# Designing a minibinder against a nucleotidyl transferase domain: a residue-by-residue account

The target is a polymerase nucleotidyl transferase domain-containing protein from Candidatus Moranbacteria.

Target sequence: MTKIQGLENYKSVEIQNTILSHIDYLREHFYLEDLDFSIQGIIPFGSRILGFPGRESDLDIKIQYIGSAREDDLFNALNNKKTRLNIEDIEVDFYPEKILTNC

Starting binder: QSSSSGKYIVALDKNGKYVHMQLLSKDMSKSLEKKKEKHGVEYKYVNELSLKELEKVYEYLKKKYEKYKNEKATAYMYKNFLEVIKKEIEKKKQ

Predicted complex (target, then binder):
Amino acid sequence: MTKIQGLENYKSVEIQNTILSHIDYLREHFYLEDLDFSIQGIIPFGSRILGFPGRESDLDIKIQYIGSAREDDLFNALNNKKTRLNIEDIEVDFYPEKILTNC
Amino acid sequence: QSSSSGKYIVALDKNGKYVHMQLLSKDMSKSLEKKKEKHGVEYKYVNELSLKELEKVYEYLKKKYEKYKNEKATAYMYKNFLEVIKKEIEKKKQ
Repeated sequence: MTKIQGLENYKSVEIQNTILSHIDYLREHFYLEDLDFSIQGIIPFGSRILGFPGRESDLDIKIQYIGSAREDDLFNALNNKKTRLNIEDIEVDFYPEKILTNC
Repeated sequence: QSSSSGKYIVALDKNGKYVHMQLLSKDMSKSLEKKKEKHGVEYKYVNELSLKELEKVYEYLKKKYEKYKNEKATAYMYKNFLEVIKKEIEKKKQ
């Protein structure tokens, strides 16, 4: 996982495990996720990776997945205001990206 | 020396049922406090769990591993969690 501006002192595995544990929590306890998806990749991107974050910039995380879940449904479930993930004071925005399984 | 990078914590509900587990670094403590306030769970360090609690968590994590074993990163996370719990169980049985 690439270094993230504002979180440079965190190990990449710590960030990845925080994200995965958060998603696991959402899968178990909020029933927001009758969605069929299997995570294939977790990719930071956006201003904090390019080095141009504002003070209030979110951390953008691409979630590559396979399964029948619609990207819009996953986006709404992962980014719900009631359950939004913060790492320190940085909000995490998830961007699910369905990848093809028939190749 | 206090661990600055590698302590595992477990969240349990009021009945002692597993909610989730994560690796805690000192710099993630604000996110943890937010979760405690929002979700009404108690976080304990793995070394603070009783043998009975550890065995219960271990069995639950085995189920999670099997459920997600085809999701590579998630399966790897649970495998690591299982090793952490197993080591603590062995320590408490000495």

The structures and the effect of every mutation were computed with a prediction model, and none of it has been confirmed by experiment.

## Helices 1 and 3

The first round made one mutation, M28→N, in the binder's helix 1. It was expected to leave affinity about where it was, so the starting design remained the current lead. M28 had rested against the target's Y10 and T18, while N28 made no lasting contact with the target. Elsewhere, binder S4 gained a hydrogen bond to target E14 and F81 moved against S21, but H20 lost its hydrogen bond to S21. These gains may have offset the losses, which would fit the flat result.

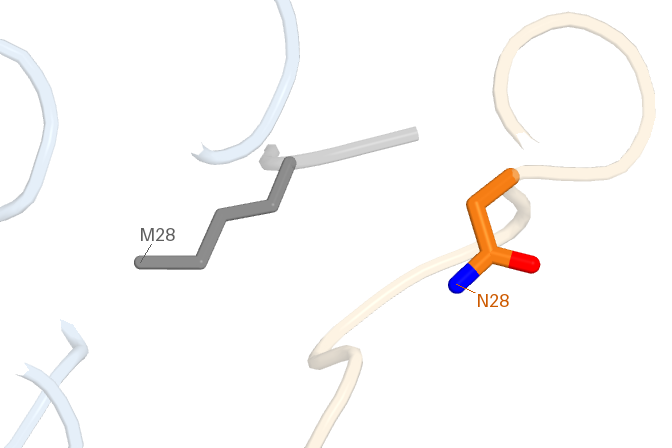
Close-up of M28→N with the old binder laid onto the new pose, the old side chain in gray and the new one in orange; the target's residues are blue in these views, but none is close enough to be drawn here. The close-ups each come from a single predicted structure, whose polar contacts are dashed; the text follows the consensus of the predictions, so the two can differ.

Next came N80→H, in helix 3. This mutation was expected to enhance affinity, and it was carried forward as the current lead. N80 had no lasting contact with the target; H80 made a light one with target N17. Binder Y68 also picked up a hydrogen bond to target D24. The larger ring probably offers more surface at this edge, though so light a touch does not fully explain the gain.

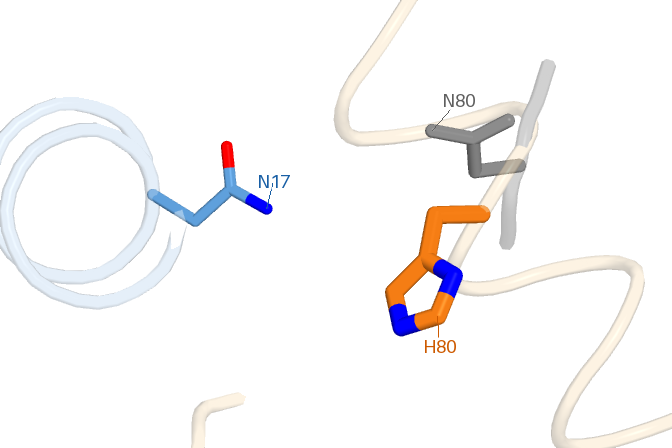
Close-up of N80→H, with target residue N17.

## The loop at position 71, then helix 1 and strand 2

E71 sits in the loop before helix 3, and the next round changed it by E71→Q. Affinity was expected to fall sharply, so the current lead stayed as it was. E71 had formed a salt bridge with target R27, touched S38 and I39, and hydrogen-bonded through its side chain to the backbone of I39. The model gave no trustworthy placement for Q71, so its new contacts cannot be read. Glutamine is close to glutamate in size but carries no charge, so the lost charge pairing with R27 is the likeliest reason.

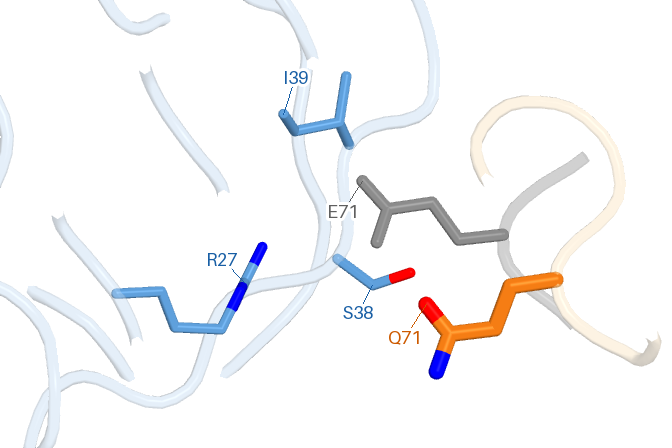
Close-up of E71→Q, with target residues R27, S38 and I39.

Back in helix 1, the mutation was D27→Y. No real change in affinity was expected, and it was not kept. D27 had lain against target E88, an unfavorable pairing of two negative charges. Y27 touched both Y10 and E88 without that repulsion. The contacts look somewhat better on paper, and they do not explain why the prediction failed to improve.

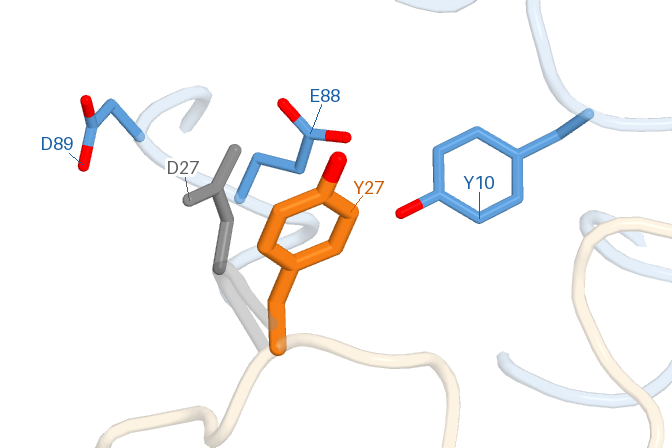
Close-up of D27→Y, with target residues Y10, E88 and D89.

V19→N then altered strand 2. Here too the expected affinity was about the same, and the current lead carried on unchanged. V19 had rested against target Y25 and H29, and N19 held neither. Contacts from binder S25 to Y10, and from Y68 and Y78 to D24, disappeared as well. Since so much was lost at so little predicted cost, the contact at V19 probably contributed little in this version of the binder.

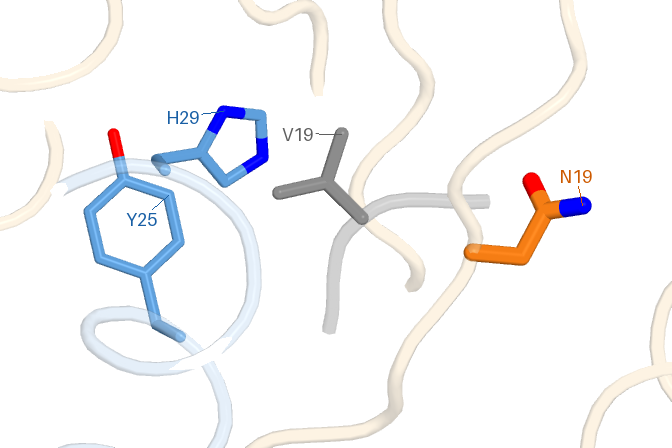
Close-up of V19→N, with target residues Y25 and H29.

Three mutations arrived together in the following round: S2→W in the N-terminal loop, M28→Q in helix 1 and F81→D in helix 3. Together they were expected to reduce affinity greatly, and all three were dropped. Beforehand, S2 had no lasting contact with the target, M28 lay against T18, and F81 lightly touched S21. None of the three new side chains could be placed with confidence. The contacts therefore offer no explanation, and the blame cannot be divided among the three.

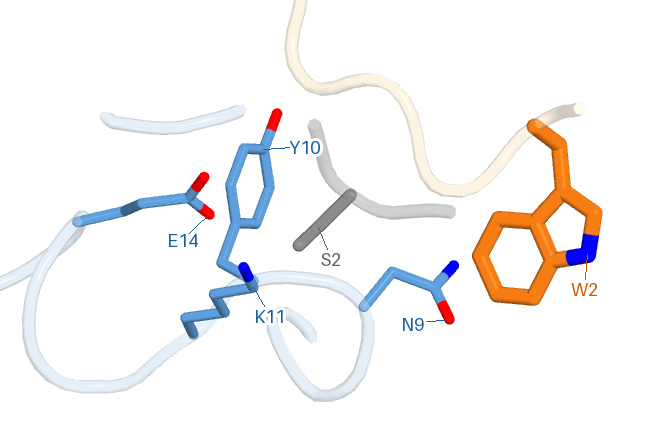
Close-up of S2→W laid onto the earlier design's pose, with target residues N9, Y10, K11 and E14.

## Around target R27 and L20

Position 71 was revisited with E71→D, which keeps the negative charge on a shorter side chain. This was expected to reduce affinity, plainly but less severely than glutamine had, and the current lead kept its glutamate. D71 retained the salt bridge with R27, the contacts with S38 and I39, and the hydrogen bond to the backbone of I39. Farther off, K30 lost its salt bridge with D89 and Y68 its hydrogen bond to D24, while A73 and T74 gained contacts. The shorter side chain may suit the site less well, but its own contacts do not show why.

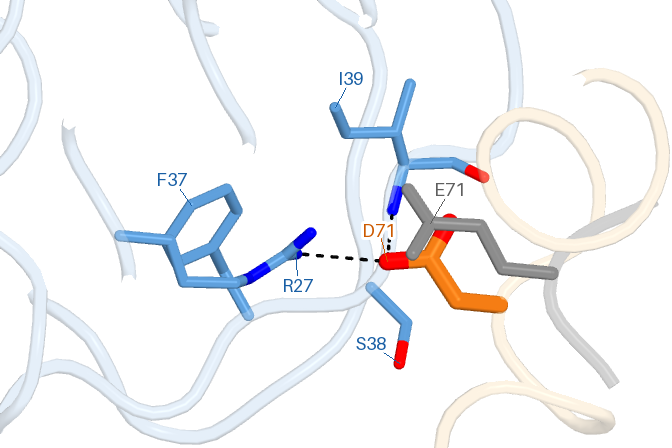
Close-up of E71→D, with target residues R27, F37, S38 and I39.

At the start of helix 3, the mutation was A73→L. It was expected to enhance affinity, and L73 joined H80 in the current lead. A73 had only brushed target Q16 and L20, whereas L73 settled against L20 and G41. Binder L23 also reached Y10, and F81 reached S21. A larger hydrophobic side chain beside L20 is a reasonable explanation for the gain.

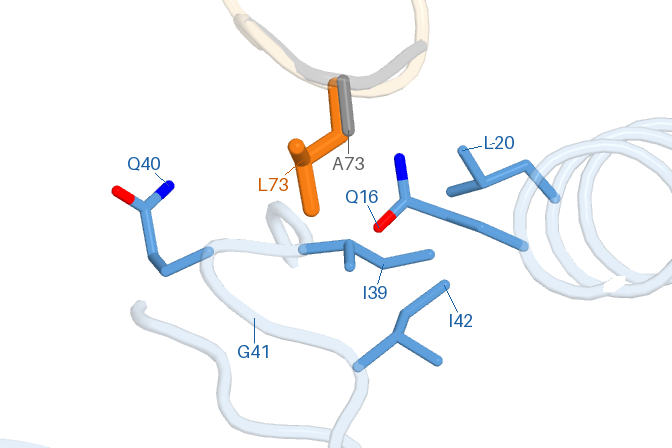
Close-up of A73→L, with target residues Q16, L20, I39, Q40, G41 and I42.

One position along, T74→I was tried alone. Affinity was expected to drop, so threonine stayed for the time being. T74 had lightly touched target L20 and R27, and I74 made a firmer contact with L20. Meanwhile, binder H20 lost both its hydrogen bond to S21 and its contact with that residue. The loss at H20 may have outweighed the better hydrophobic contact at 74.

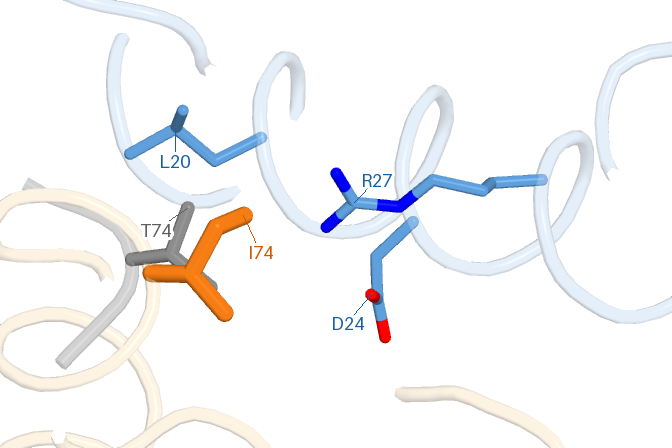
Close-up of T74→I, with target residues L20, D24 and R27.

## Strand 2, helix 1 and helix 3 together

The next round combined H20→K in strand 2, D27→K in helix 1 and T74→I in helix 3. The trio was expected to enhance affinity by a large margin, and all three were carried forward. K20 kept the contact with target Y25 but gave up the one with S21. D27 had lain against E88 and D89, with its negative charge close to that of D89; K27 only lightly touched R84 and N86. I74 again rested on L20.

The binder also shifted on the target. S4 gained a hydrogen bond to E14, and K7 gained one to the backbone of N9 along with contact to Y10. Y68 lost its contacts with D24 and R27. Taking a negative charge away from the acidic E88 and D89 may have helped, but D27→Y had done that earlier without benefit, so it cannot be the whole story. T74→I alone had looked unfavorable, so the gain depended on the combination, and the two lysines were not separated.

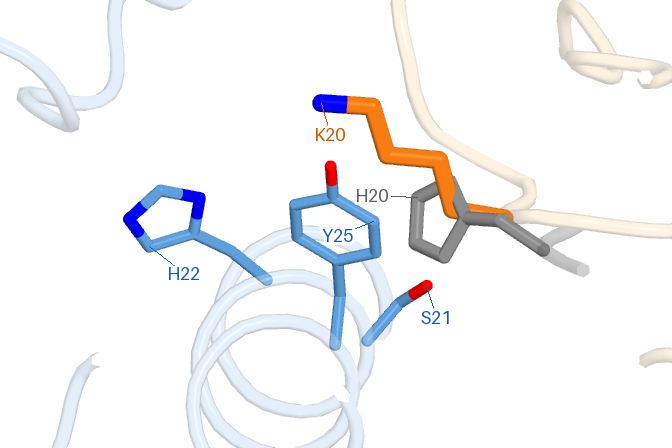
Close-up of H20→K, with target residues S21, H22 and Y25.

Those positions came up again with K20→L, E71→Y and I74→W. This set was expected to reduce affinity severely, and the current lead was retained. L20 of the binder only grazed target S21, where K20 had rested on Y25. Y71 touched S38 but had no salt bridge with R27. W74 reached L20, D24, R27 and I39, more than I74 had. The pose moved once more, and the contacts of S4 and K7 vanished. Losing the charge pairing at R27 is a plausible contributor, in line with E71→Q, but the three effects cannot be separated.

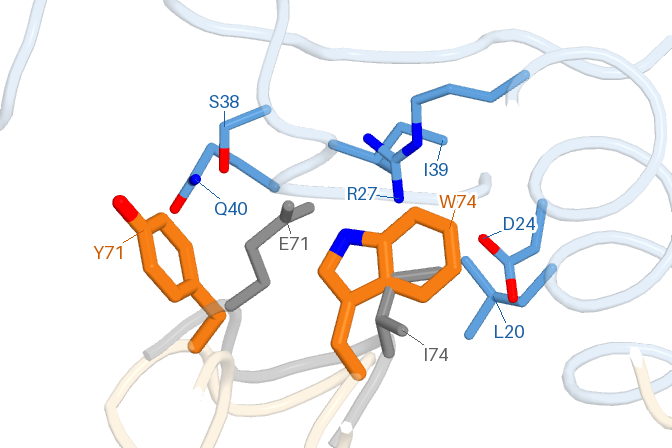
Close-up of I74→W and E71→Y, with target residues L20, D24, R27, S38, I39 and Q40.

## The N-terminal loop and strand 2, near target E14 and T18

Y8→H changed the N-terminal loop. A large loss of affinity was expected, and Y8 stayed. That tyrosine had lain against target E14; H8 found no lasting contact. The hydrogen bonds from S4 to E14 and from K7 to the backbone of N9 went too, as did K7's contact with Y10. Histidine's smaller, more polar ring may fail to hold this loop in place.

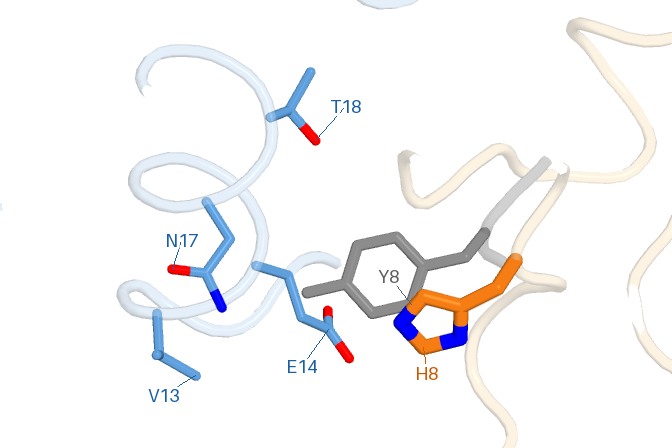
Close-up of Y8→H, with target residues V13, E14, N17 and T18.

In strand 2, the mutation was Q22→M. It was expected to weaken binding greatly and was left out of the current lead. Q22 had rested against target T18, which M22 scarcely reached. Nearby, the backbone hydrogen bonds from L24 and K26 to the backbone of E88 were lost. The polar glutamine may suit this spot better than a hydrophobic side chain, and the damage spread to its neighbors.

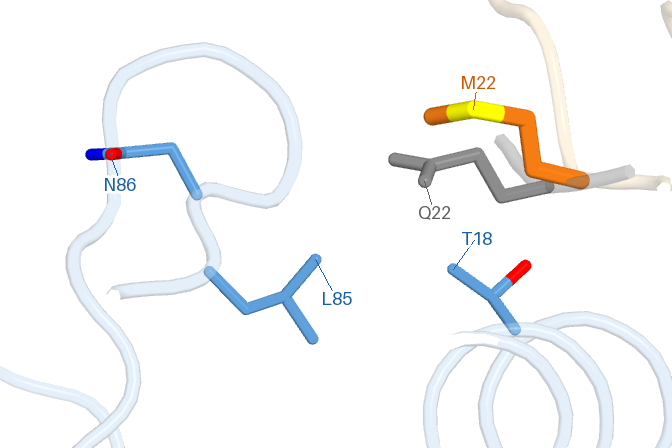
Close-up of Q22→M, with target residues T18, L85 and N86.

A further set joined S2→H, Y8→L and Q22→L. The combination was expected to reduce affinity by a wide margin, and none of it was kept. H2 and L8 had no lasting contact with the target, and L22 only skimmed T18. K27 gained a salt bridge with D89, but K7 lost its hydrogen bond to the backbone of N9, L23 its contact with I87, and L24 its backbone bond with E88. Losing the tyrosine's aromatic ring may have contributed, though the set does not isolate it.

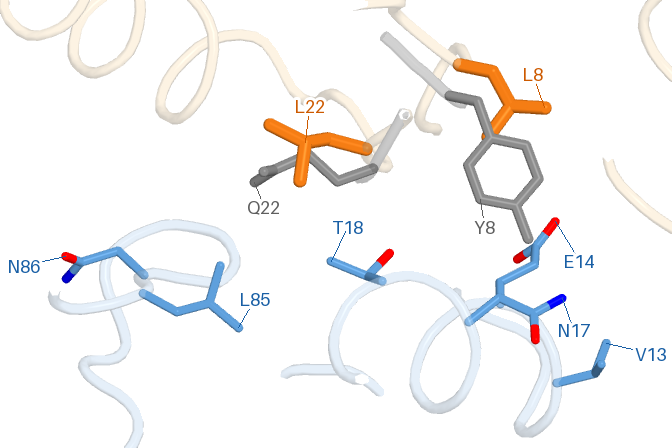
Close-up of Q22→L and Y8→L, with target residues V13, E14, N17, T18, L85 and N86.

## Helix 3 at target V13, and strand 2 into its loop

Y76→F, in helix 3, removed a single hydroxyl group. Affinity was expected to hold steady, and the current lead kept its tyrosine. Both side chains rested against target V13. The aromatic ring seems to be what matters in this contact, with the hydroxyl adding little.

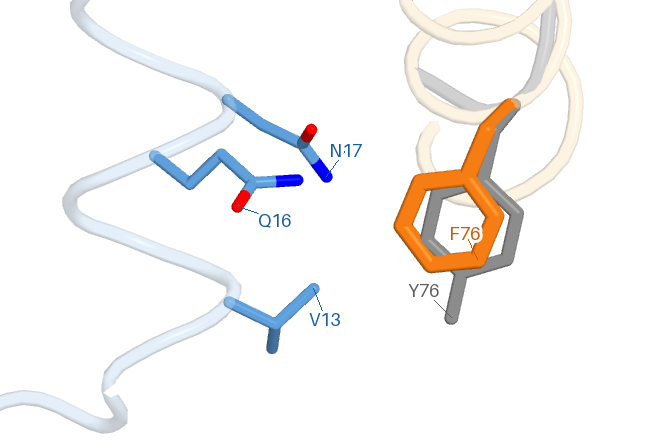
Close-up of Y76→F, with target residues V13, Q16 and N17.

Position 22 was then tested with Q22→P. This was expected to cut affinity heavily, so glutamine remained. P22 had no lasting contact with T18. S4 and K7 lost their bonds to E14, and L23 lost its contact with I15. Proline restricts the backbone, which may have disturbed the neighboring residues.

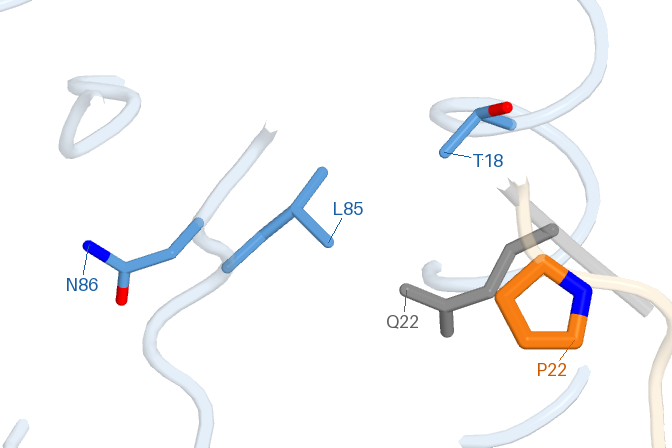
Close-up of Q22→P, with target residues T18, L85 and N86.

Next door, L23→F was the mutation. It too was expected to reduce affinity strongly, and L23 was retained. That leucine had touched target Y10, E14, I15, T18 and I87. F23 kept Y10, E14 and the hydrogen bond from its own backbone to T18, but lost contact with I15 and I87. K7 also lost its contacts with N9, Y10 and E14. The bulkier ring probably fits this crowded site poorly.

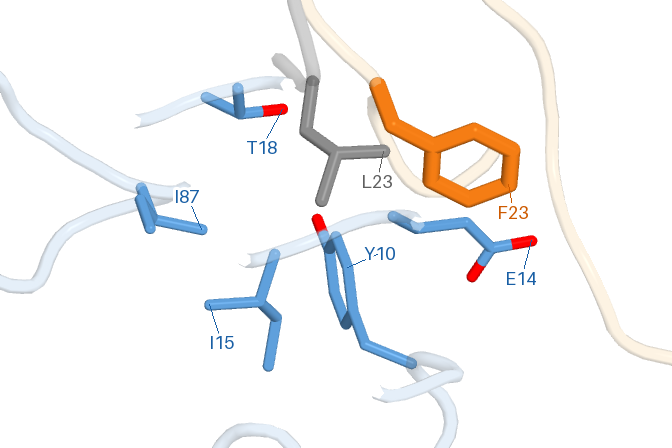
Close-up of L23→F, with target residues Y10, E14, I15, T18 and I87.

Another round grouped M21→L in strand 2, L24→Y in the loop after it and I74→Y in helix 3. Affinity was expected to fall steeply, and the current lead stood. L21 kept the backbone hydrogen bond to S21. Y24 lost the backbone bond with E88 and just grazed Y10. Y74 gained hydrogen bonds to the backbone of L20 and D24. S4 and Y8 let go of E14. The losses around E88 and E14 may have outweighed the gains at 74, but no single mutation can be blamed.

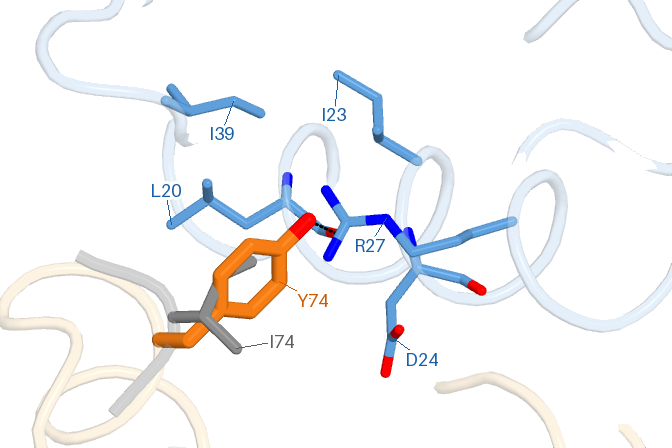
Close-up of I74→Y, with target residues L20, I23, D24, R27 and I39.

The best design overall was therefore the one carrying H20→K, D27→K, A73→L, T74→I and N80→H, with a predicted affinity far better than the start.

Final binder: QSSSSGKYIVALDKNGKYVKMQLLSKKMSKSLEKKKEKHGVEYKYVNELSLKELEKVYEYLKKKYEKYKNEKLIAYMYKHFLEVIKKEIEKKKQ

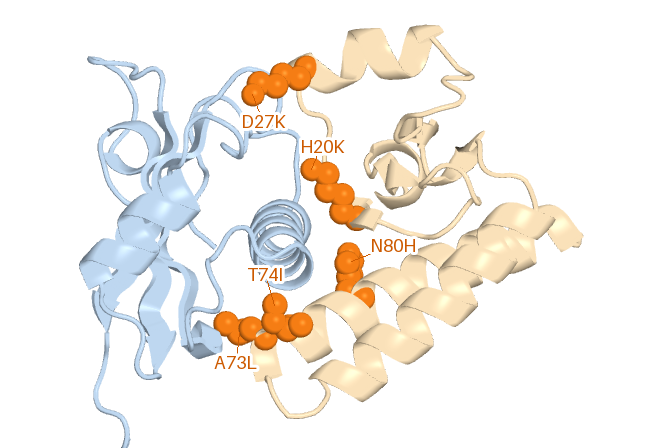
The whole final complex, with the target in pale blue, the binder in pale orange, and the side chains that differ from the start shown as orange spheres.

## What this target wants from a binder

The predictions favor a glutamate at 71, facing target R27. Removing its charge was costly, and even aspartate was worse. Near L20, they favor a leucine at 73. Isoleucine at 74 is a more conditional choice: it was unfavorable alone and belonged to the best combination, while the larger aromatics there appeared only in failed sets.

Along E14, T18 and I87, the predictions favor keeping Y8, Q22 and L23. Histidine at 8, methionine or proline at 22, and phenylalanine at 23 were each very costly alone. Leucine at 8 and 22 also failed, but only as part of a set.

Lysines at 20 and 27 are favored as part of the winning combination, without proof of what each contributes. Histidine at 80 is favored over asparagine, and position 76 accepts tyrosine or phenylalanine. Positions 19 and 28 tolerated asparagine in earlier versions of the binder, but neither was retested alone in the final one.

Above all, the predictions advise against giving up the charge at 71 or disturbing the stretch from 22 to 24. A new contact is no guarantee of a gain, since several mutations added contacts and still lost predicted affinity.